# Reading a nanobody's interface with SoxS

A phenylalanine on a helix of the bacterial regulatory protein SoxS offers a broad, greasy ring, and the starting nanobody gathers several side chains around it. Every structure and binding outcome here comes from computation, with no experimental measurement behind it.

The SoxS target: MQAAPDRLGYFDISWRTSIMLLRTTFVLLALGAAPAAAELRLMMIEQPGCVWCEAWDREVAPVYDRTAEGQAAPLVRQQLRADLPEGVSLARPATFTPTFVLTEDGHEVGRIEGYPGDSFFWALLGQMLAGRPEG

The starting nanobody: ELQLVESGGGLVQAGGSLTVSCAASGRTSGITSLGWSRQAPGKERELVAGILPGDRLYYADTVKGRFTISRDNAKNTLYLQMNSLKPEDTAMYYCAARRVLPDGRFEDYWGQGTQVTVSG

The predicted pose of the binder on its target:
Amino acid sequence: MQAAPDRLGYFDISWRTSIMLLRTTFVLLALGAAPAAAELRLMMIEQPGCVWCEAWDREVAPVYDRTAEGQAAPLVRQQLRADLPEGVSLARPATFTPTFVLTEDGHEVGRIEGYPGDSFFWALLGQMLAGRPEG
Amino acid sequence: ELQLVESGGGLVQAGGSLTVSCAASGRTSGITSLGWSRQAPGKERELVAGILPGDRLYYADTVKGRFTISRDNAKNTLYLQMNSLKPEDTAMYYCAARRVLPDGRFEDYWGQGTQVTVSG
Repeated sequence: MQAAPDRLGYFDISWRTSIMLLRTTFVLLALGAAPAAAELRLMMIEQPGCVWCEAWDREVAPVYDRTAEGQAAPLVRQQLRADLPEGVSLARPATFTPTFVLTEDGHEVGRIEGYPGDSFFWALLGQMLAGRPEG
Repeated sequence: ELQLVESGGGLVQAGGSLTVSCAASGRTSGITSLGWSRQAPGKERELVAGILPGDRLYYADTVKGRFTISRDNAKNTLYLQMNSLKPEDTAMYYCAARRVLPDGRFEDYWGQGTQVTVSG
């Protein structure tokens, strides 16, 4: 009966533990530094009793969130006379409703003033999203 | 009711020019948007140009700088001047209008179309 202690087994366990912790640390650091993407929103400036706003609500709103456009620029509703959300800036004040403002990280990059019907609404929004016109 | 009739289509060589027209008749009050769409064989219909509320103009990116939309309110006629035509402009061109009714509902109207064929 010979009980020989295995010092190599003890050393191997410590060695493997150190390597696994080092790999886990590197993976966590790599995952924690994801680059921030630009945040788009479509701000619908509206007011109660706006007939054209009601037309948009009937024709576009029911499908907006499921479209590629709606997923790219989620809708935010804004009352005409309310203060703007913090961090939001318009190129100029809205003066009638509806006004749709495309914001990138809170800054206006384009707008649709009025509701021209669903076909032209989608066409105008598509142009603003695809190649943001240079001023 | 509101009726739209297109005319002026035809065969034209690449690089050429053509004007298509849309005569509106019947109930023309309450028109809020006017425009042109086109449909090429095997493709979906696409918007080409429009006159929107506040006289704002729309042009598809594929026609900007080559096409001009205009209207003559005295004649109730919408025009599309097409310059520097390309074979890919070959399509049936449709006039369209959106009208708001007295009760606040909208109606959309389309013409029968006029064929434009651009030979290369």

Numbering runs sequentially along each chain, not by an antibody scheme. That phenylalanine is target F120, surrounded by binder S33 in CDR1, L47 in the framework, and L52 and Y58 in CDR2. The binder's CDR3 lies against target W52 and A55 and pairs with target E59. Each mutant is made from the template, the best design so far.

## The CDR2 and CDR3 contacts

What happens when binder R56, in CDR2, takes the change R56H?

Prediction: R56H is predicted to diminish binding sharply. The arginine hydrogen-bonds to the backbone of target R111, on a strand, whereas the mutant cannot be placed reliably on SoxS. Histidine may be too short to reach that backbone.

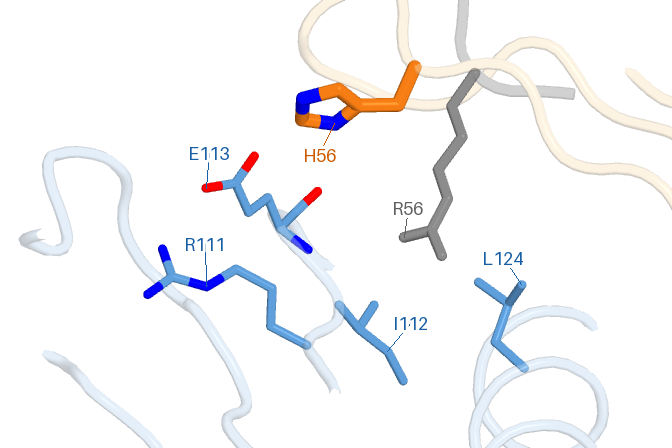
R56H is shown near target R111, I112, E113 and L124, with the old side chain gray, the new one orange and target residues blue. Only one of the repeated predictions is pictured each time, with dashes for its possible hydrogen bonds; the text counts only contacts that most of the models share.

What do two leucines in CDR3, G104L and F106L, do?

Prediction: Modelled binding diminishes greatly. Binder G104 has no steady partner, while F106 rests against target W52 and A55. The mutant has no dependable pose, so the lost ring, the added bulk at 104 or both could be responsible.

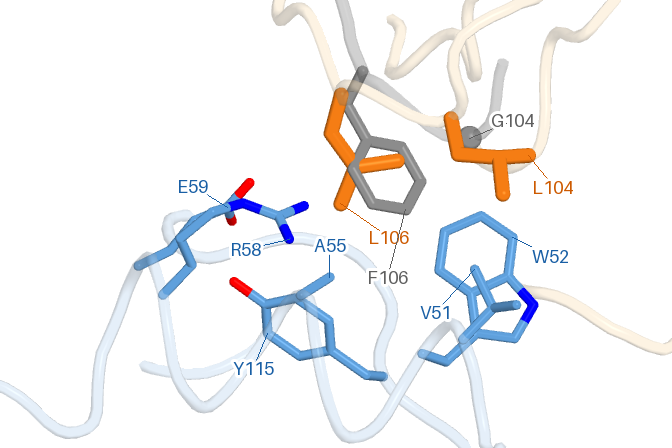
G104L and F106L appear with target V51, W52, A55 and nearby residues.

How does the binder fare with S33G in CDR1 and R56G in CDR2?

Prediction: The pair is expected to diminish binding severely. Binder S33 touches target F120 and hydrogen-bonds to the backbone of target P116, as binder R56 does to target R111. Glycines remove both side chains and may loosen the loops, and no trustworthy complex emerges.

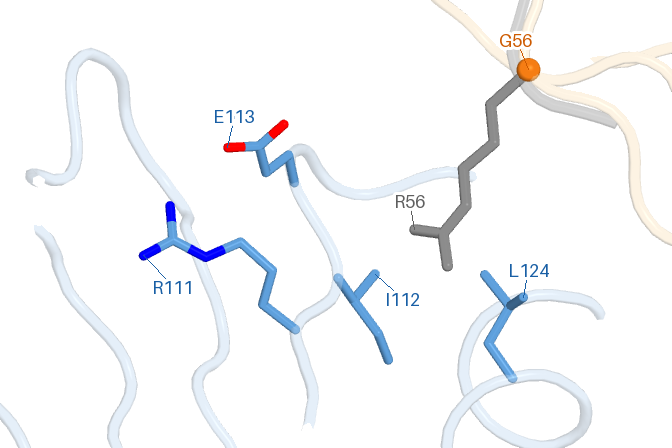
R56G is laid onto the earlier pose beside target R111, I112, E113 and L124.

What about R56W together with F106L?

Prediction: Computed binding diminishes steeply, and the binder's placement becomes uncertain. Tryptophan lacks the charged, flexible arm that reaches target R111, and leucine offers target W52 less surface than phenylalanine does. Their effects cannot be separated.

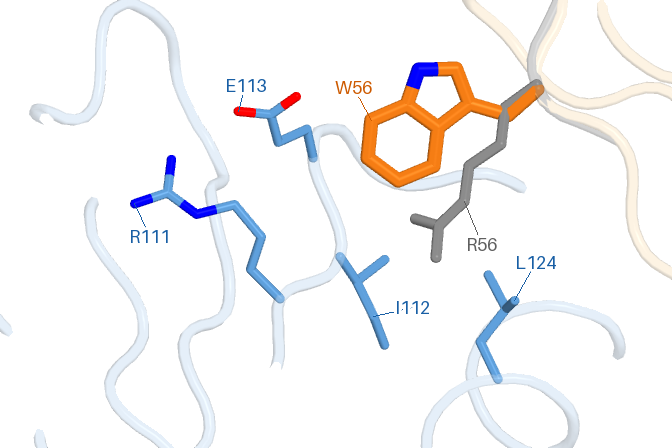
R56W is overlaid on the earlier pose near target R111, I112, E113 and L124.

What follows from L34F in CDR1 and P53I in CDR2?

Prediction: These changes are predicted to diminish binding greatly. Binder L34 only grazes target F120, and P53 sits against target P116. No reliable arrangement is found for the mutant, perhaps because extra bulk or the loss of a rigid proline reshapes the loops. The starting design remains the template.

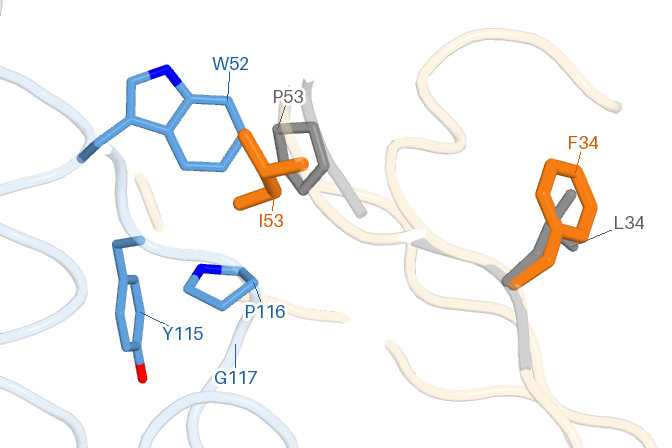
The P53I and L34F mutant is laid onto the earlier pose by target W52, Y115, P116 and G117.

What does G104R do alone in CDR3?

Prediction: It is predicted to boost binding, and this mutant becomes the template. Where glycine makes no lasting contact, arginine leans on target V51. Its long side chain probably extends the interface along that helix.

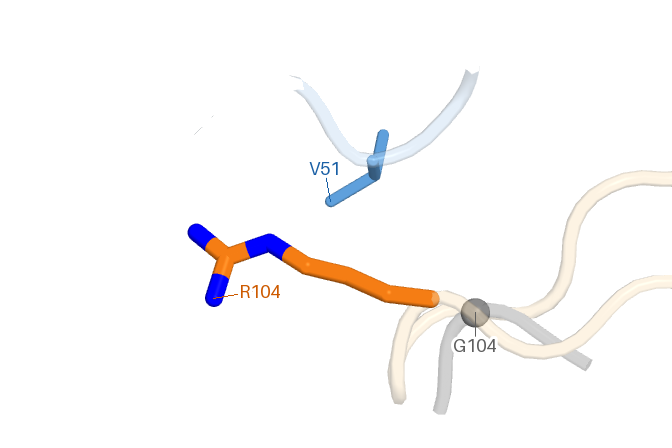
G104R is shown beside target V51.

## Around target P116 and F120

How do S29D and S33T, both in CDR1, affect the template?

Prediction: Together they boost predicted binding, and both are carried forward. Binder position 29 has no steady target contact before or after. T33 keeps serine's hydrogen bond to the target P116 backbone and its contact with target F120. These unchanged contacts do not explain the gain, and neither change can take sole credit.

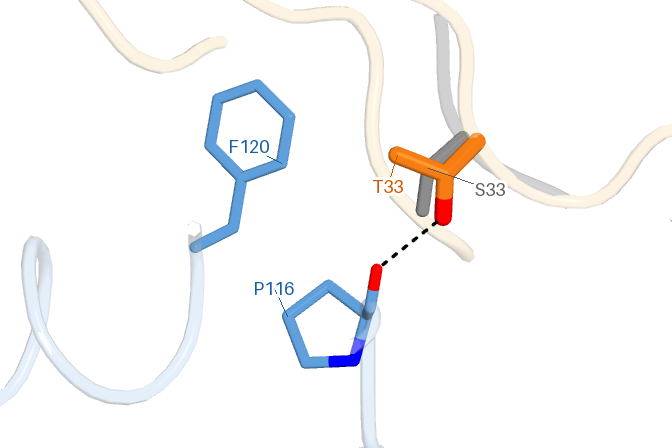
S33T appears with target P116 and F120.

What comes of L52M, an exchange of hydrophobic side chains in CDR2?

Prediction: Binding is expected to diminish sharply. Methionine meets the same target residues as leucine: P116, F120 and L124. However, binder T33 loses its hydrogen bond to target P116, and binder P53 loses contact with it too. The longer, unbranched side chain may displace its neighbours.

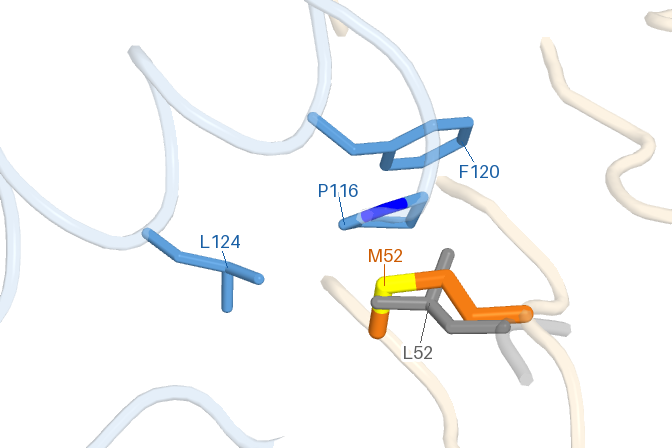
L52M is shown among target P116, F120 and L124.

And if CDR2 takes G50V and D55G?

Prediction: Modelled binding gets a boost, and both changes join the template. Binder G50 only skims target F120, whereas V50 presses against it. Position 55 has no steady partner either way. Binder L47 trades target S119 for A123 and L124, and binder L52 leaves target F120 and L124 while gaining G114. Valine plausibly fills a gap beside the ring, though D55G may contribute through loop shape.

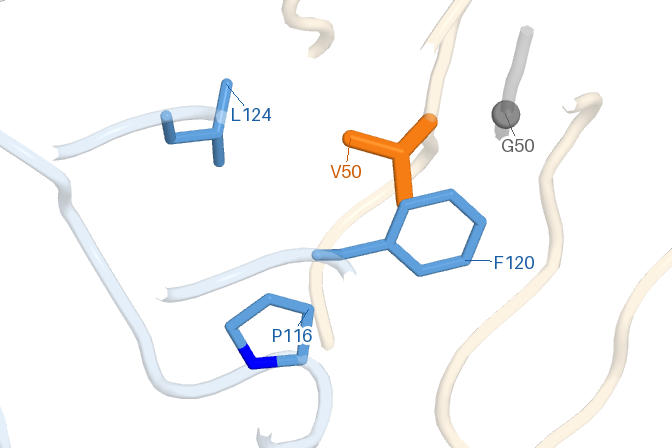
G50V appears with target P116, F120 and L124.

## The target's V51 to E59 helical stretch and its surroundings

What does reversing a CDR3 charge with R104D do?

Prediction: R104D greatly diminishes predicted binding. In the current template, binder R104 touches target V51, hydrogen-bonds to the target G49 backbone and forms a salt bridge with target E54. The mutant has no credible placement. Aspartate is probably too short for these contacts and repelled by E54.

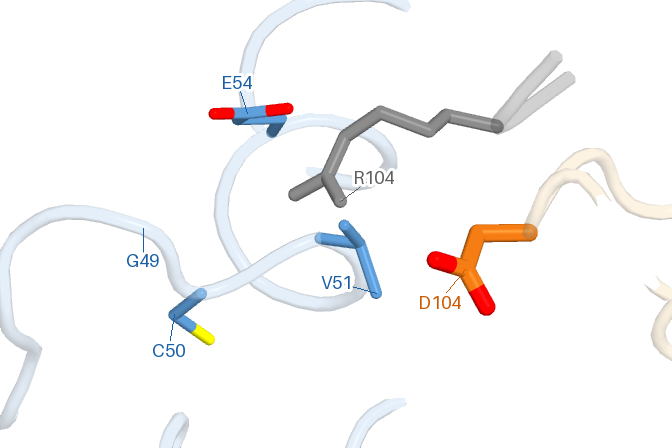
R104D is shown with target G49, C50, V51 and E54.

How does CDR2 respond to P53Y?

Prediction: Computed binding stays about the same, so the template is kept. Binder P53 now nestles against target W52, F96 and Y115, and tyrosine retains only W52. Binder L52 picks up target Y115, while binder Y58 and D61 lose hydrogen bonds to target R111 and Q127, respectively. The contacts do not show why these losses cost so little.

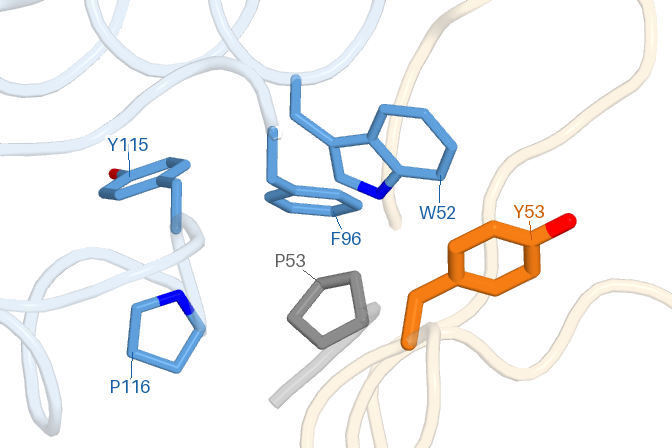
P53Y appears near target W52, F96, Y115 and P116.

What results from G35D in CDR1 with R98Y in CDR3?

Prediction: The pair is predicted to diminish binding severely. Binder G35 lies at the fringe of target F120, and R98 forms a salt bridge with target E59 while touching G117. The mutant's pose is unresolved. Losing the charge pair, placing an acid by a hydrophobic ring or both could be the cause.

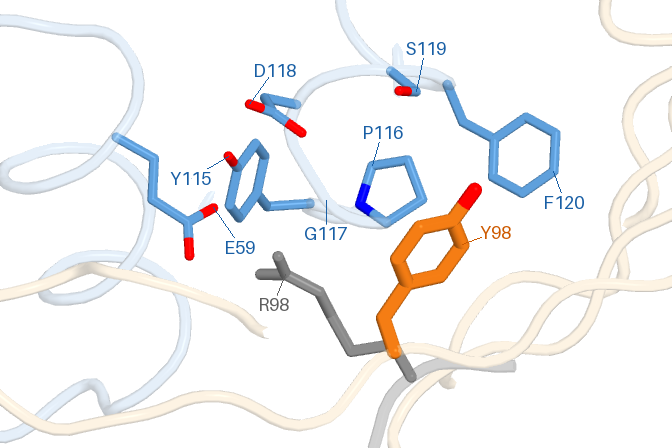
R98Y is laid onto the earlier pose near target E59 and Y115 through F120.

What about the branched side chains of G54I in CDR2 and R104V in CDR3?

Prediction: Expected binding diminishes steeply. Binder I54 firms up a faint contact with target F96. V104 keeps target V51 but loses the bonds to G49 and E54. Binder T33 also loses its hydrogen bond to target P116 and its contact with F120, and binder P53 leaves target F96. The added packing apparently cannot offset these losses.

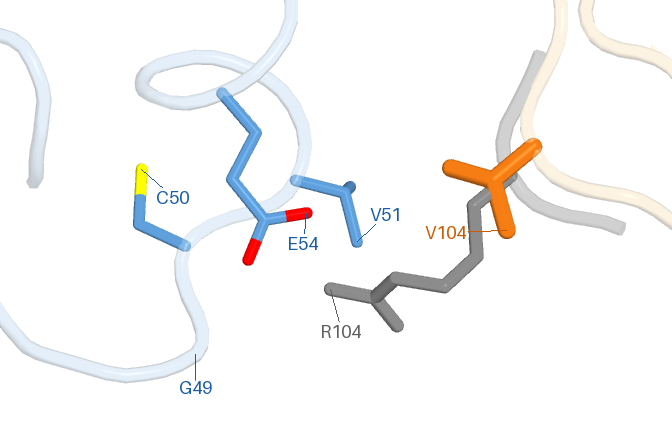
R104V is shown beside target G49, C50, V51 and E54.

What happens with R56G and R104G together?

Prediction: They are predicted to diminish binding greatly. Binder R56 now forms a salt bridge with target E113, despite lying near the positive target R92, whereas G56 has no steady partner. G104 gives up target G49, V51 and E54 and merely brushes R58. CDR2 rearranges, adding a backbone hydrogen bond between binder G54 and target E113, but this seems a poor substitute for the salt bridges.

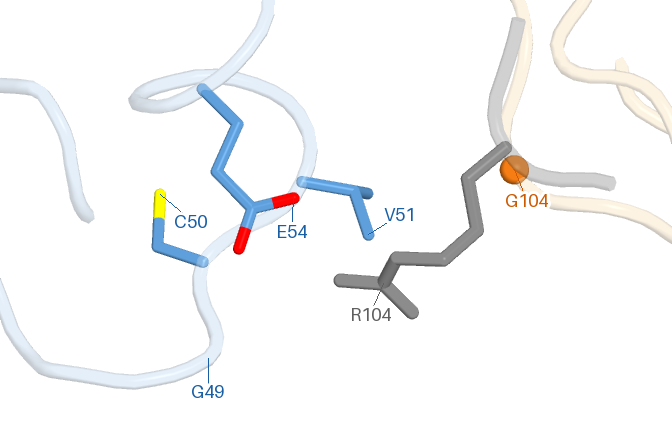
R104G appears with target G49, C50, V51 and E54.

How do G35A in CDR1 and P53K in CDR2 fare?

Prediction: Modelled binding diminishes. Binder A35 and W110 settle against target F120, but T33 and V50 lose it, and T33 also loses its hydrogen bond to target P116. K53 keeps target W52 and releases F96 and Y115. Tyrosine at 53 sheds those same contacts at little cost, so crowding around F120 or lysine's charge may matter more.

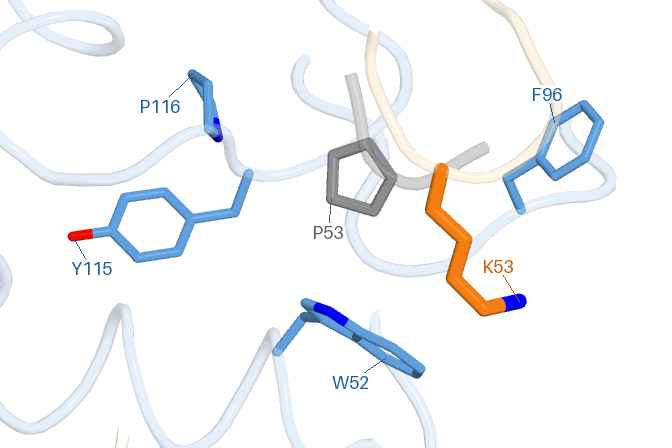
P53K is shown near target W52, F96, Y115 and P116.

## The whole interface

The best design carries S29D, S33T, G50V, D55G and G104R. Together they are predicted to boost binding greatly over the start, and the interface is modelled with confidence.

The final nanobody: ELQLVESGGGLVQAGGSLTVSCAASGRTDGITTLGWSRQAPGKERELVAVILPGGRLYYADTVKGRFTISRDNAKNTLYLQMNSLKPEDTAMYYCAARRVLPDRRFEDYWGQGTQVTVSG

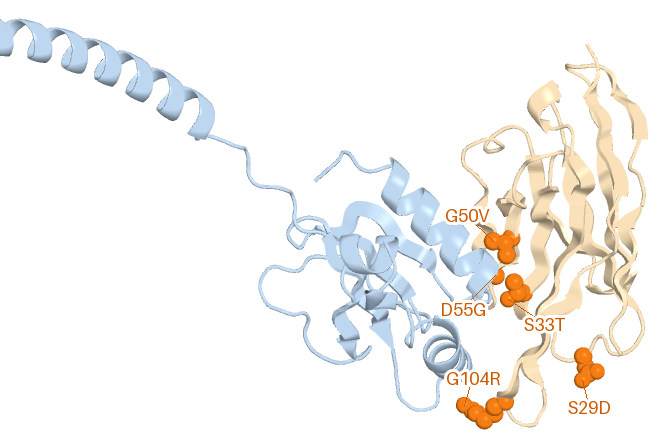
The final complex shows the target in pale blue, the binder in pale orange and the side chains that differ from the start as orange spheres.

The predictions favor a snug hydrophobic cradle for target F120, built from binder T33, L47, V50 and A96. At binder position 33 they favor a small hydroxyl side chain that bonds to the target P116 backbone, and at 52 they prefer leucine to methionine. Binder F106 and P53 cover target W52, with tyrosine tolerated at 53. Binder Y58 hydrogen-bonds to the backbone of target R111 and E113, while binder Y59 and D61 hold target Q127.

Around this core, the predictions favor long, positive side chains facing glutamates: binder R56 with target E113, R98 with E59, and R104 with E54. They argue against histidine at 56 and an acid at 104. Less directly, because those changes come in pairs, they discourage other replacements of these arginines or of F106. They also counsel against new packing that costs binder T33 its hydrogen bond.